Substitutions in an antibody Fv directed at ribosomal protein uS15

An arginine, flanked by two others on neighbouring turns of a helix, lay in the middle of the site on the target, small ribosomal subunit protein uS15 from Picrophilus torridus. Every structure and binding effect described here was computed, not measured.

Target sequence: MARMHTRKRGRSGSKRIEVRERPSWIQYSDDEIKEMIVKMRKQGMTKSMIGIRLRDQYAIPGTRPVLHMKLGQVLKENNLESDVPEDLQALIERYKRAMKHLSLNKHDMNNKRKAQLIMSKMLRLIRYYKRTSRLPQDWSLERVLQ

Starting Fv: VH: QVQLQESGPGLVKPSETLSLTCTVSGFSLTFSWLHWVRQAPGKGLEWLGVIEGVVDTEYNTPFTSRLTISVDTSKNQFSLKLSSVTAADTAVYYCARDSQIYLLHWGQGTLVTVSS VL: EIVLTQSPDFQSVTPKEKVTITCRASQSVSSFLHWYQQKPDQSPKLLIKHASTLVSGIPSRFSGSGSGTDFTLTINSLEAEDAATYYCQQDYSDIFTFGQGTKLEIK

Predicted complex (target, then binder):
């Protein structure tokens, strides 16, 4: 598959002045850093946790100064951008809508039942994703729904 | 302060239904995996089942026909019913809660004796 | 059903010695193996989660290791208060199981 690049490397002029210098204390190559990020994500770490780990343990201040990419972009290239698996995220959004409706229509028993069923599906998926390391063991649905 | 406390009759006759309640405080029943575990005198721990999100249950295989776990959110309680009991069901029954770490919070346990 | 077999069933130990308890699963449970301590007339207390992670508030003399089918709980320098029964438990399966228990007594 051909790699699509909008710009060639080594262009002179204004483009060179926009390129940020790599911090001199970074002892890892770009590919090594990307591999670290992917490994941490597959172990269930959030973007925030990955950023903190890169800074605190590996002395990497962020992906932008080093890779010229946002952390989300690195994860997107590997189909790992969402902190939360897509099916769970969808259930979270459905639950939020059901609860908003209940706050306005407290006696809607059909919607109350739907919210309970959605909650049950979410908890089952969370258990599964913690077992498969797709979510961190300390991940909390309650914090997300607050 | 997370707290769980089992309650129910200490003596149940054979063939009847064992009924226990766990009263909870300090956490949301809705966001919890709520478990029952038992321990026959002098024996090890036996997992009975779980209820997730107030409606979804999973029961240990020997108990699928006899066990019911349910939640009453208005009373901050979840319950165990075990039908058709025999002397083999004599045990200390524990309720336990999991929100992030399986079986982190346990009740004190209640002894149920099945005897004529 | 995943069967967990602990070894030994019983051990009488001298304070300050190192104690090792093993748990073997009948099939892989990856790292989803946990250790509990139960003192007489008390509820079980979680010590180690996910094979090797020490639970907050548990003394550092406790440690866990292993993955797959073979797991170990270690008490590096036994104290008198550690006399208890120890259980491993897996939650890899939807049906949770416990090991049969290992009772530690102080000589």
């Amino acid at each position: 598959m051909a790699r699509m690049h909008t710009r060639k490397r080594g262009r002179s002029g204004s483009k060179r002045i926009e390129v940020r210098e790599r911090p001199s204390w970074i002892q890892y190559s770009d590919d090594e850093i990307k591999e670290m990020i992917v490994k941490m994500r597959k172990q269930g770490m959030t973007k925030s946790m990955i950023g903190i780990r890169l800074r605190d343990q590996y002395a990497i201040p962020g992906t932008r100064p080093v890779l010229h990419m946002k952390l989300g972009q690195v994860l997107k290239e590997n189909n790992l951008e969402s902190d939360v698996p897509e099916d769970l995220q969808a259930l979270i959004e459905r639950y939020k809508r059901a609860m908003k409706h209940l706050s306005l229509n407290k006696h809607d028993m059909n919607n109350k039942r739907k919210a309970q069923l959605i909650m049950s599906k979410m908890l089952r998926l969370i258990r599964y994703y913690k077992r498969t390391s797709r979510l961190p063991q300390d991940w909390s649905l309650e914090r997300v729904l607050q | 302060q997370v707290q769980l406390q089992e309650s129910g009759p200490g003596l149940v006759k054979p063939s009847e239904t064992l009924s226990l309640t766990c009263t909870v405080s300090g956490f949301s029943l809705t966001f919890s995996w709520l478990h029952w575990v038992r321990q026959a005198p002098g024996k090890g721990l036996e997992w009975l089942g779980v209820i997730e999100g107030v409606v979804d249950t999973e029961y240990n295989t020997p108990f699928t026909s006899r066990l019911t776990i349910s939640v009453d959110t208005s009373k901050n309680q979840f319950s165990l019913k075990l039908s058709s009991v025999t002397a083999a069901d004599t045990a200390v029954y524990y309720c336990a809660r999991d929100s992030q770490i399986y079986l982190l919070h346990w009740g004190q346990g209640t002894l149920v004796t099945v005897s004529s | 059903e995943i069967v967990l077999t602990q070894s030994p069933d019983f051990q009488s130990v001298t304070p300050k010695e190192k104690v090792t308890i093993t748990c073997r699963a009948s099939q892989s449970v990856s790292s989803f193996l946990h250790w509990y301590q139960q003192k007489p007339d008390q509820s079980p207390k979680l010590l180690i989660k996910h094979a090797s992670t020490l639970v907050s508030g548990i003394p550092s003399r406790f440690s866990g290791s292993g993955s797959g089918t073979d797991f170990t709980l270690t008490i590096n320098s036994l104290e008198a208060e550690d006399a208890a029964t120890y259980y491993c438990q897996q939650d890899y399966s939807d049906i949770f199981t416990f090991g049969q228990g290992t009772k530690l007594e102080i000589k």

Numbering runs sequentially along each chain and follows no antibody scheme. Each mutant was made from the best design so far, called the parent.

1. Heavy-chain G53->F + D56->Q was made in the starting Fv, which had no reliable pose from which to read contacts. Compared with that parent, its predicted binding was worse. The mutant could not be placed either, leaving no structural explanation.

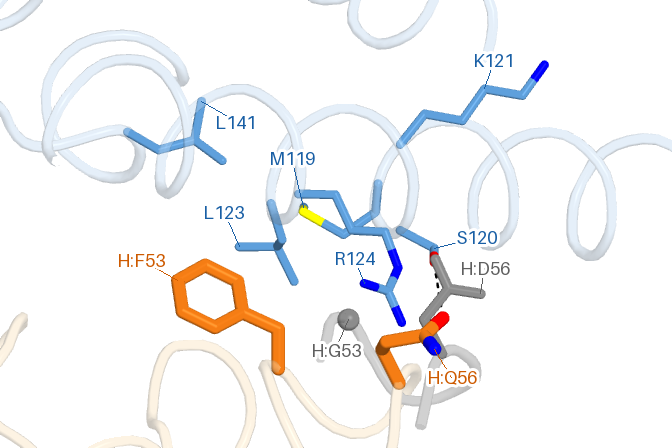
Heavy-chain G53->F + D56->Q near target S120, L123 and R124, with old side chains gray, new ones orange and target residues blue. Only one of the repeated predictions is pictured each time, with dashes for its possible hydrogen bonds; the discussion ignores those that don't recur across predictions.

2. Light-chain H50->Q changed a CDR-L2 residue whose partners were likewise unknown. Predicted binding held about level. The pose remained uncertain, and the parent was kept.

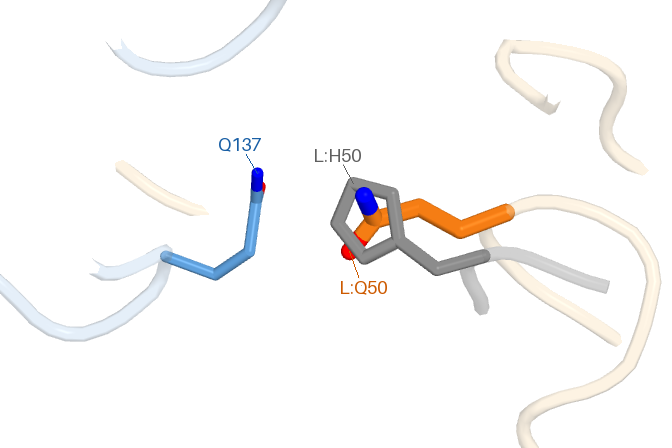
Light-chain H50->Q with target Q137.

3. Heavy-chain F31->L + light-chain F32->H replaced phenylalanines in CDR-H1 and CDR-L1, neither with assignable contacts. Swapped into the parent, the pair improved predicted binding and was carried forward. A defined pose emerged, with the leucine against target M119 and E142. The histidine lay against target R131 and hydrogen-bonded to the backbone of K130 and R131. Phenylalanine's side chain cannot make those bonds, which may have mattered, but neither substitution was tested alone.

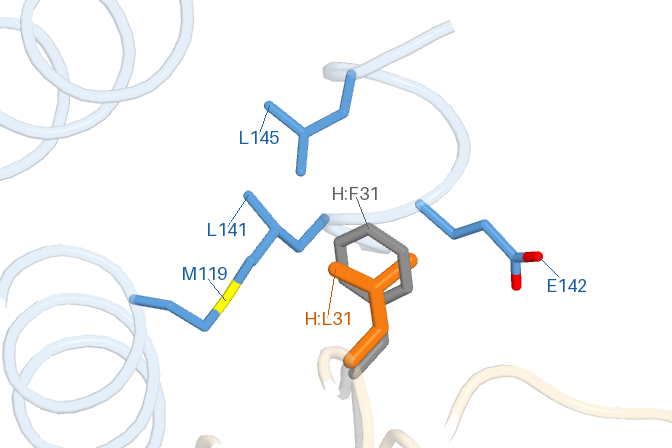
Heavy-chain F31->L with target M119, L141, E142 and L145.

4. Heavy-chain G53->H + I101->Y altered a CDR-H2 glycine that grazed target Q116, M119, S120 and L123, and a CDR-H3 isoleucine resting on target R127 and K130. The mutant was predicted to bind worse than the parent. It lost its defined pose, perhaps because one or both rings crowded the helix.

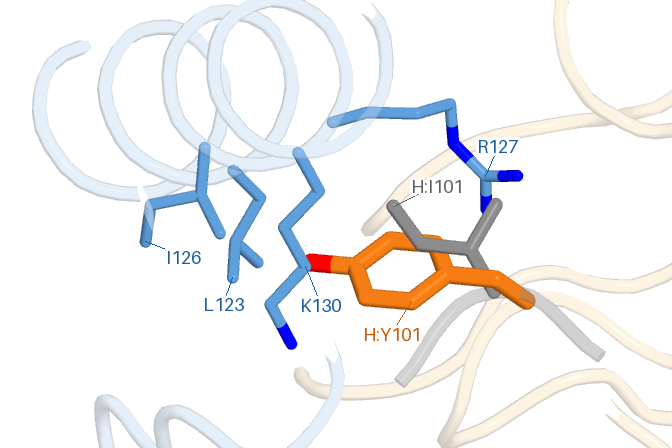
Heavy-chain I101->Y with target L123, I126, R127 and K130.

5. Heavy-chain V55->P replaced a CDR-H2 valine that leaned on target L117. Modelled binding worsened sharply. No dependable pose remained; proline restricts the backbone and lacks an amide hydrogen, so it probably distorted the loop.

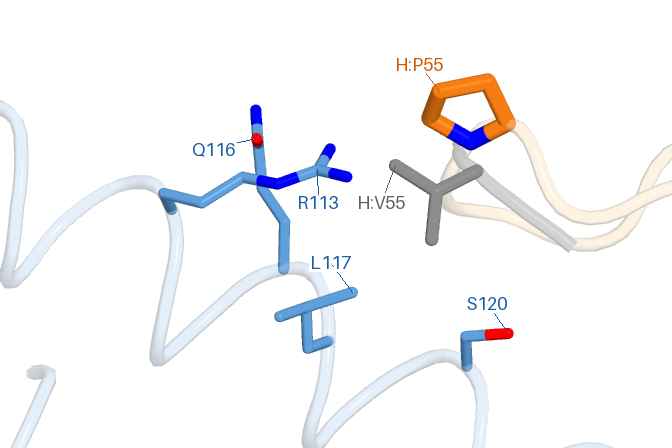
Heavy-chain V55->P with target R113, Q116, L117 and S120.

6. Light-chain D94->W removed a CDR-L3 aspartate that formed a salt bridge with target R131 and a backbone hydrogen bond to target R127. The substitution left predicted binding about unchanged and was not kept. Tryptophan retained the backbone bond and spread across target R124, R127, Y128 and R131, while heavy-chain E52 paired with target R124. These gains plausibly offset the lost salt bridge.

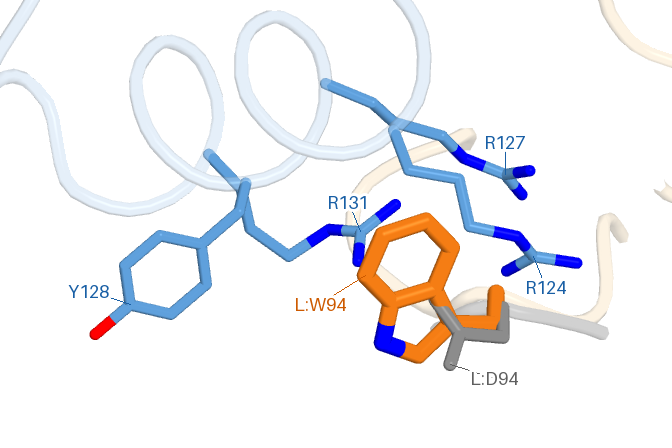
Light-chain D94->W with target R124, R127, Y128 and R131.

7. Heavy-chain V55->Q again replaced the valine on target L117. Computed binding was roughly equivalent, and the parent stayed. Glutamine preserved that contact and hydrogen-bonded to target R113. Tolerance of a polar residue suggested that proline's problem had been backbone geometry.

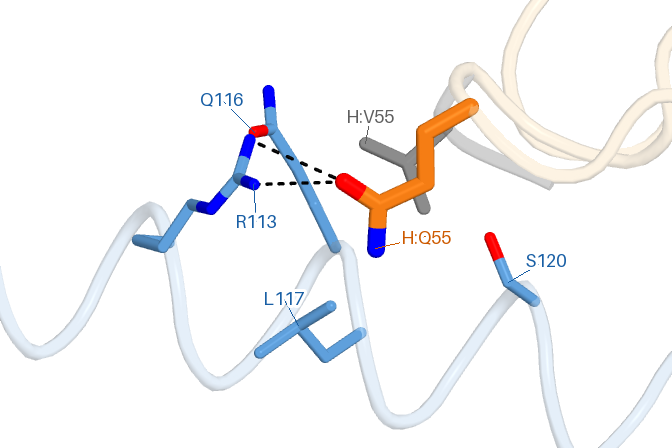
Heavy-chain V55->Q with target R113 and L117.

8. Heavy-chain W33->E + I101->Y changed the CDR-H1 tryptophan covering target L123 and I126, and the isoleucine on target R127 and K130. Predicted binding fell. The pose became uncertain. A carboxylate would be a poor cover for that hydrophobic patch, although the tyrosine could also have been responsible.

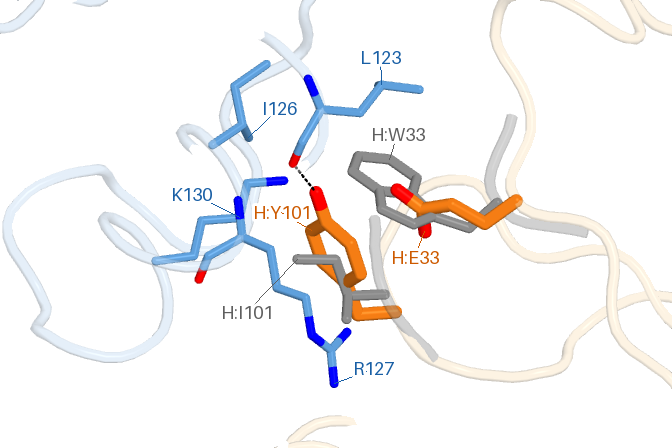
Heavy-chain W33->E + I101->Y with target L123, I126, R127 and K130.

9. Heavy-chain D98->E lengthened a CDR-H3 aspartate that had no persistent target contact. Introduced into the parent, it greatly strengthened predicted binding and was carried forward. The glutamate formed a salt bridge with target R127, apparently because the extra methylene brought its charge within reach. Elsewhere, heavy-chain E52 paired with target R124 and heavy-chain Q100 engaged target K130 and S140, though a few other contacts were lost.

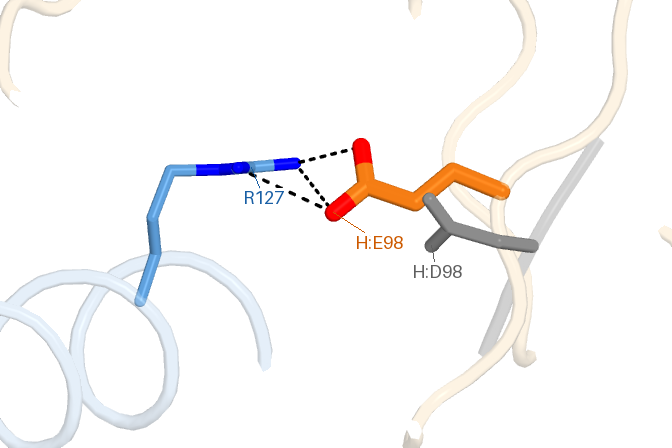
Heavy-chain D98->E with target R127.

10. Heavy-chain V54->H replaced a CDR-H2 valine touching target Q116. Set against the new parent, the mutant was predicted to bind about equally and was not retained. Histidine touched the same glutamine, suggesting that this contact did not specifically require valine.

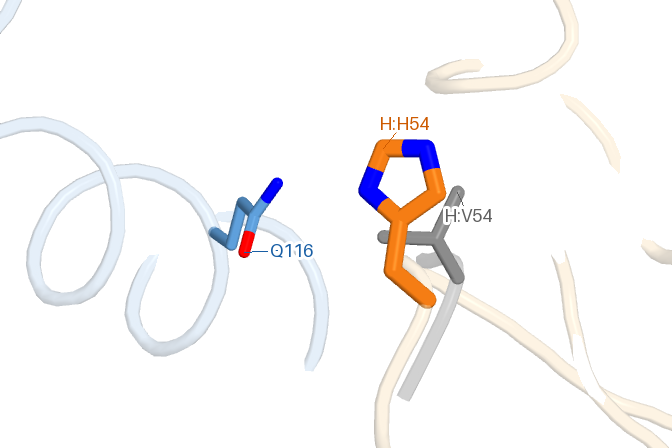
Heavy-chain V54->H with target Q116.

11. Light-chain H32->G removed the side chain that lay against target R131 and hydrogen-bonded to the backbone of target K130. Binding weakened in the model. Glycine made no lasting contact, and the loss of the imidazole's packing and hydrogen bond was the likely cause.

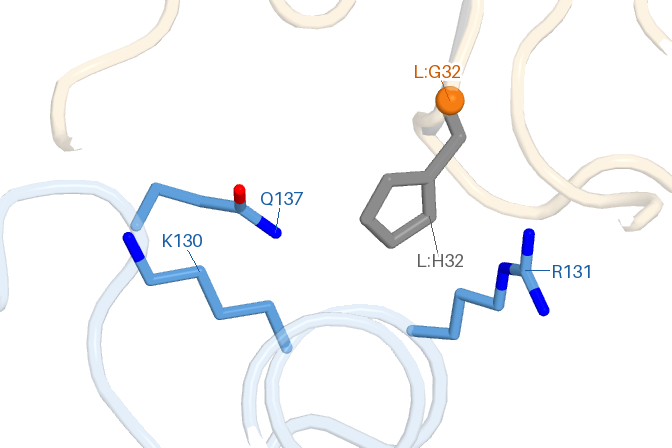
Light-chain H32->G with target K130, R131 and Q137.

12. Heavy-chain W33->E + Q100->K changed the tryptophan, now on target L123 and R127, and a CDR-H3 glutamine. That glutamine touched target S140 and L141, hydrogen-bonded to the L141 backbone, and bonded through its own backbone to target K130. Together the substitutions severely impaired predicted binding. No reliable pose survived. Lost aromatic packing or an added positive charge near a basic helix could each have contributed.

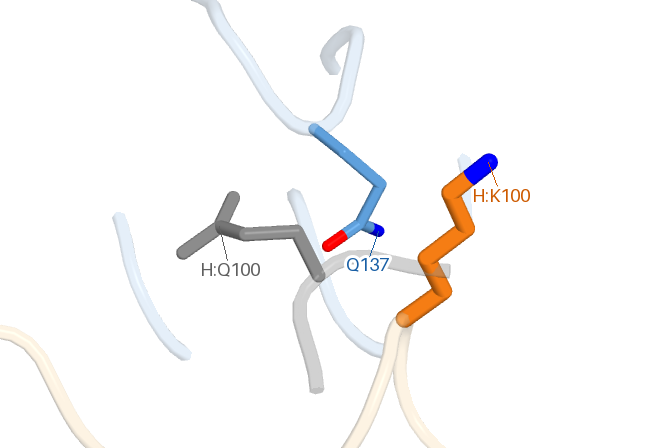
Heavy-chain Q100->K with target Q137, the old binder superimposed on the new pose.

13. Heavy-chain V54->L + light-chain S93->W altered the valine on target Q116 and a CDR-L3 serine whose backbone hydrogen-bonded to target R131. Predicted binding was far worse than the parent's. Both new residues kept those contacts. Heavy-chain E52 lost its salt bridge to target R124, but the contacts did not clearly explain so large a drop or show which substitution caused it.

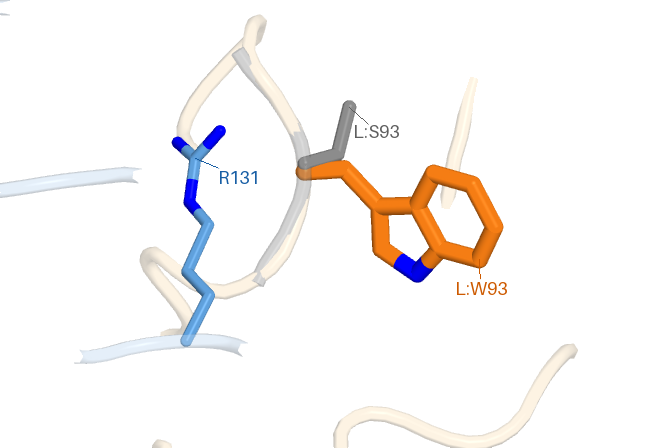
Light-chain S93->W with target R131.

14. Heavy-chain G53->I + V54->Y replaced the glycine skimming the target helix and the adjacent valine on target Q116. Computed binding deteriorated greatly. The Fv could no longer be placed with confidence, possibly because two larger side chains held CDR-H2 away from the helix.

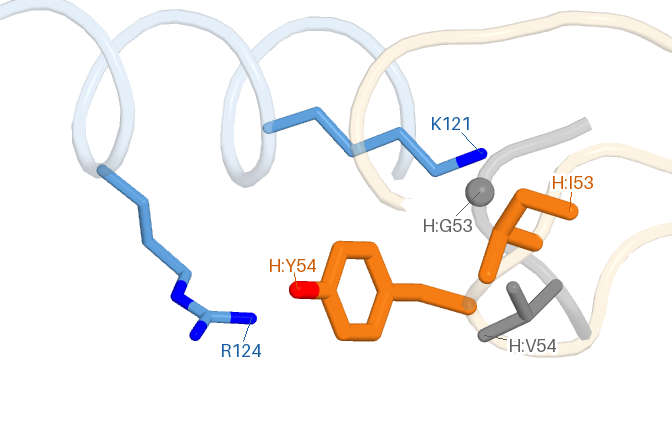
Heavy-chain G53->I + V54->Y with target K121 and R124, the old binder superimposed on the new pose.

15. Heavy-chain Q100->W changed only the glutamine spanning target K130, S140 and L141. Placed in the parent, it cut predicted binding drastically. The pose was no longer defined. A bulky indole probably could not reproduce the fit and hydrogen bonding of the slimmer amide.

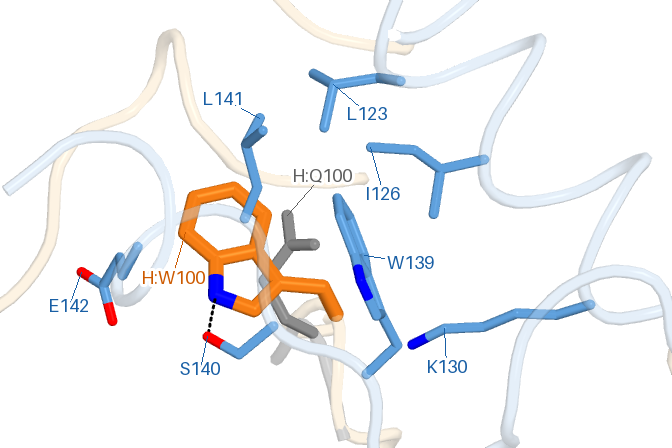
Heavy-chain Q100->W with target K130, W139, S140 and L141.

16. Heavy-chain G53->H, this time alone, replaced the glycine that lightly brushed target Q116, M119, S120 and L123. The mutant was predicted to bind far worse than the parent. It had no settled pose. Every mutant with a side chain here had fared worse, consistent with too little room against the helix or a loop conformation that needed glycine.

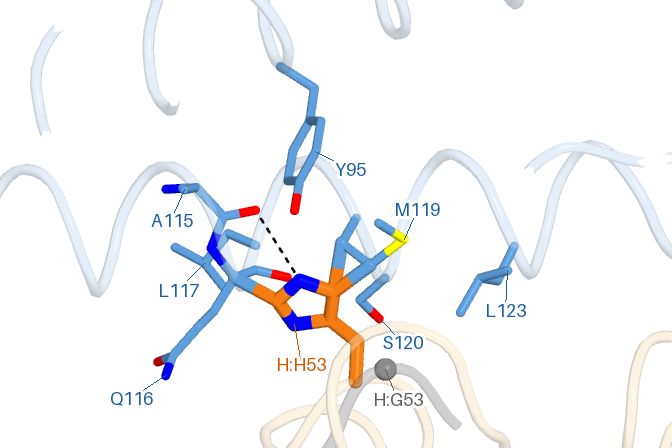
Heavy-chain G53->H with target Q116, M119, S120 and L123.

17. Light-chain Y92->Q replaced a CDR-L3 tyrosine whose backbone hydrogen-bonded to target R131. Predicted binding improved slightly, and the mutant became the parent. Glutamine kept that bond, and light-chain H32 regained a hydrogen bond to the backbone of target R131, so the small benefit may have been indirect.

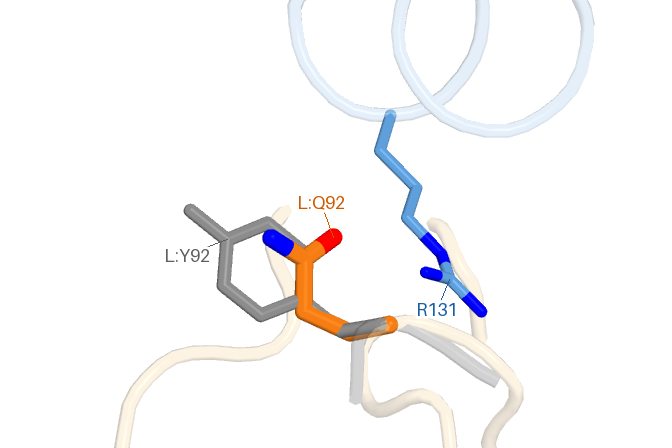
Light-chain Y92->Q with target R131.

18. Heavy-chain E98->D restored aspartate in place of the glutamate paired with target R127. In this parent, the substitution greatly weakened predicted binding. The salt bridge disappeared, as did the contacts of heavy-chain Q100 with target K130 and S140. Since the charge was unchanged, reach was again the likely explanation.

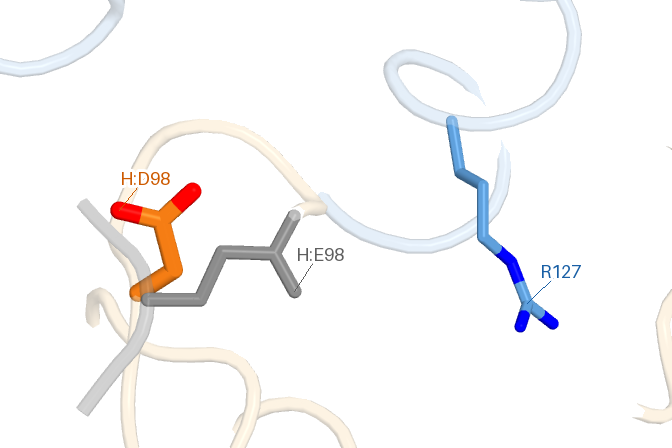
Heavy-chain E98->D with target R127.

The best design overall was mutant 17, carrying heavy-chain F31->L + D98->E and light-chain F32->H + Y92->Q. It was predicted to bind far better than the starting Fv, with moderate confidence in the modelled interface.

Final Fv: VH: QVQLQESGPGLVKPSETLSLTCTVSGFSLTLSWLHWVRQAPGKGLEWLGVIEGVVDTEYNTPFTSRLTISVDTSKNQFSLKLSSVTAADTAVYYCARESQIYLLHWGQGTLVTVSS VL: EIVLTQSPDFQSVTPKEKVTITCRASQSVSSHLHWYQQKPDQSPKLLIKHASTLVSGIPSRFSGSGSGTDFTLTINSLEAEDAATYYCQQDQSDIFTFGQGTKLEIK

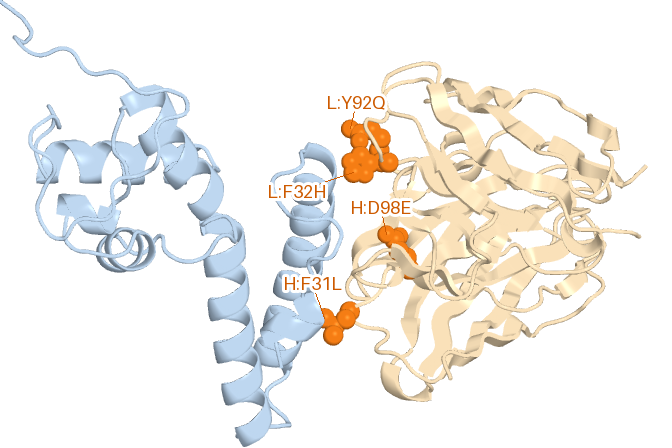
The final complex, with the target pale blue, the binder pale orange and side chains that differ from the start as orange spheres.

The predictions favored acidic side chains that could reach the target's helical arginines. The clearest case was target R127, which called for glutamate rather than aspartate at heavy-chain 98 and also paired with light-chain D91. Heavy-chain E52 and D56 met target R124. Target R131 was held by the backbone of light-chain 91 to 93 and by light-chain D94, where tryptophan served about as well.

Around these charges, the favored design placed hydrophobic side chains along the site: heavy-chain L31 on target M119 and L141, heavy-chain W33 on target L123 and R127, and light-chain F96 on target R127. None was tested in isolation. Single substitutions did support two polar side chains that hydrogen-bonded to the target backbone, heavy-chain Q100 and light-chain H32, and slightly favored glutamine at light-chain 92.

In the heavy chain, histidine at 54 and glutamine at 55 were tolerated, but the predictions argued against replacing glycine at 53, putting proline at 55, shortening the acid at 98 or putting tryptophan at 100. In the light chain, they argued against removing the side chain at 32.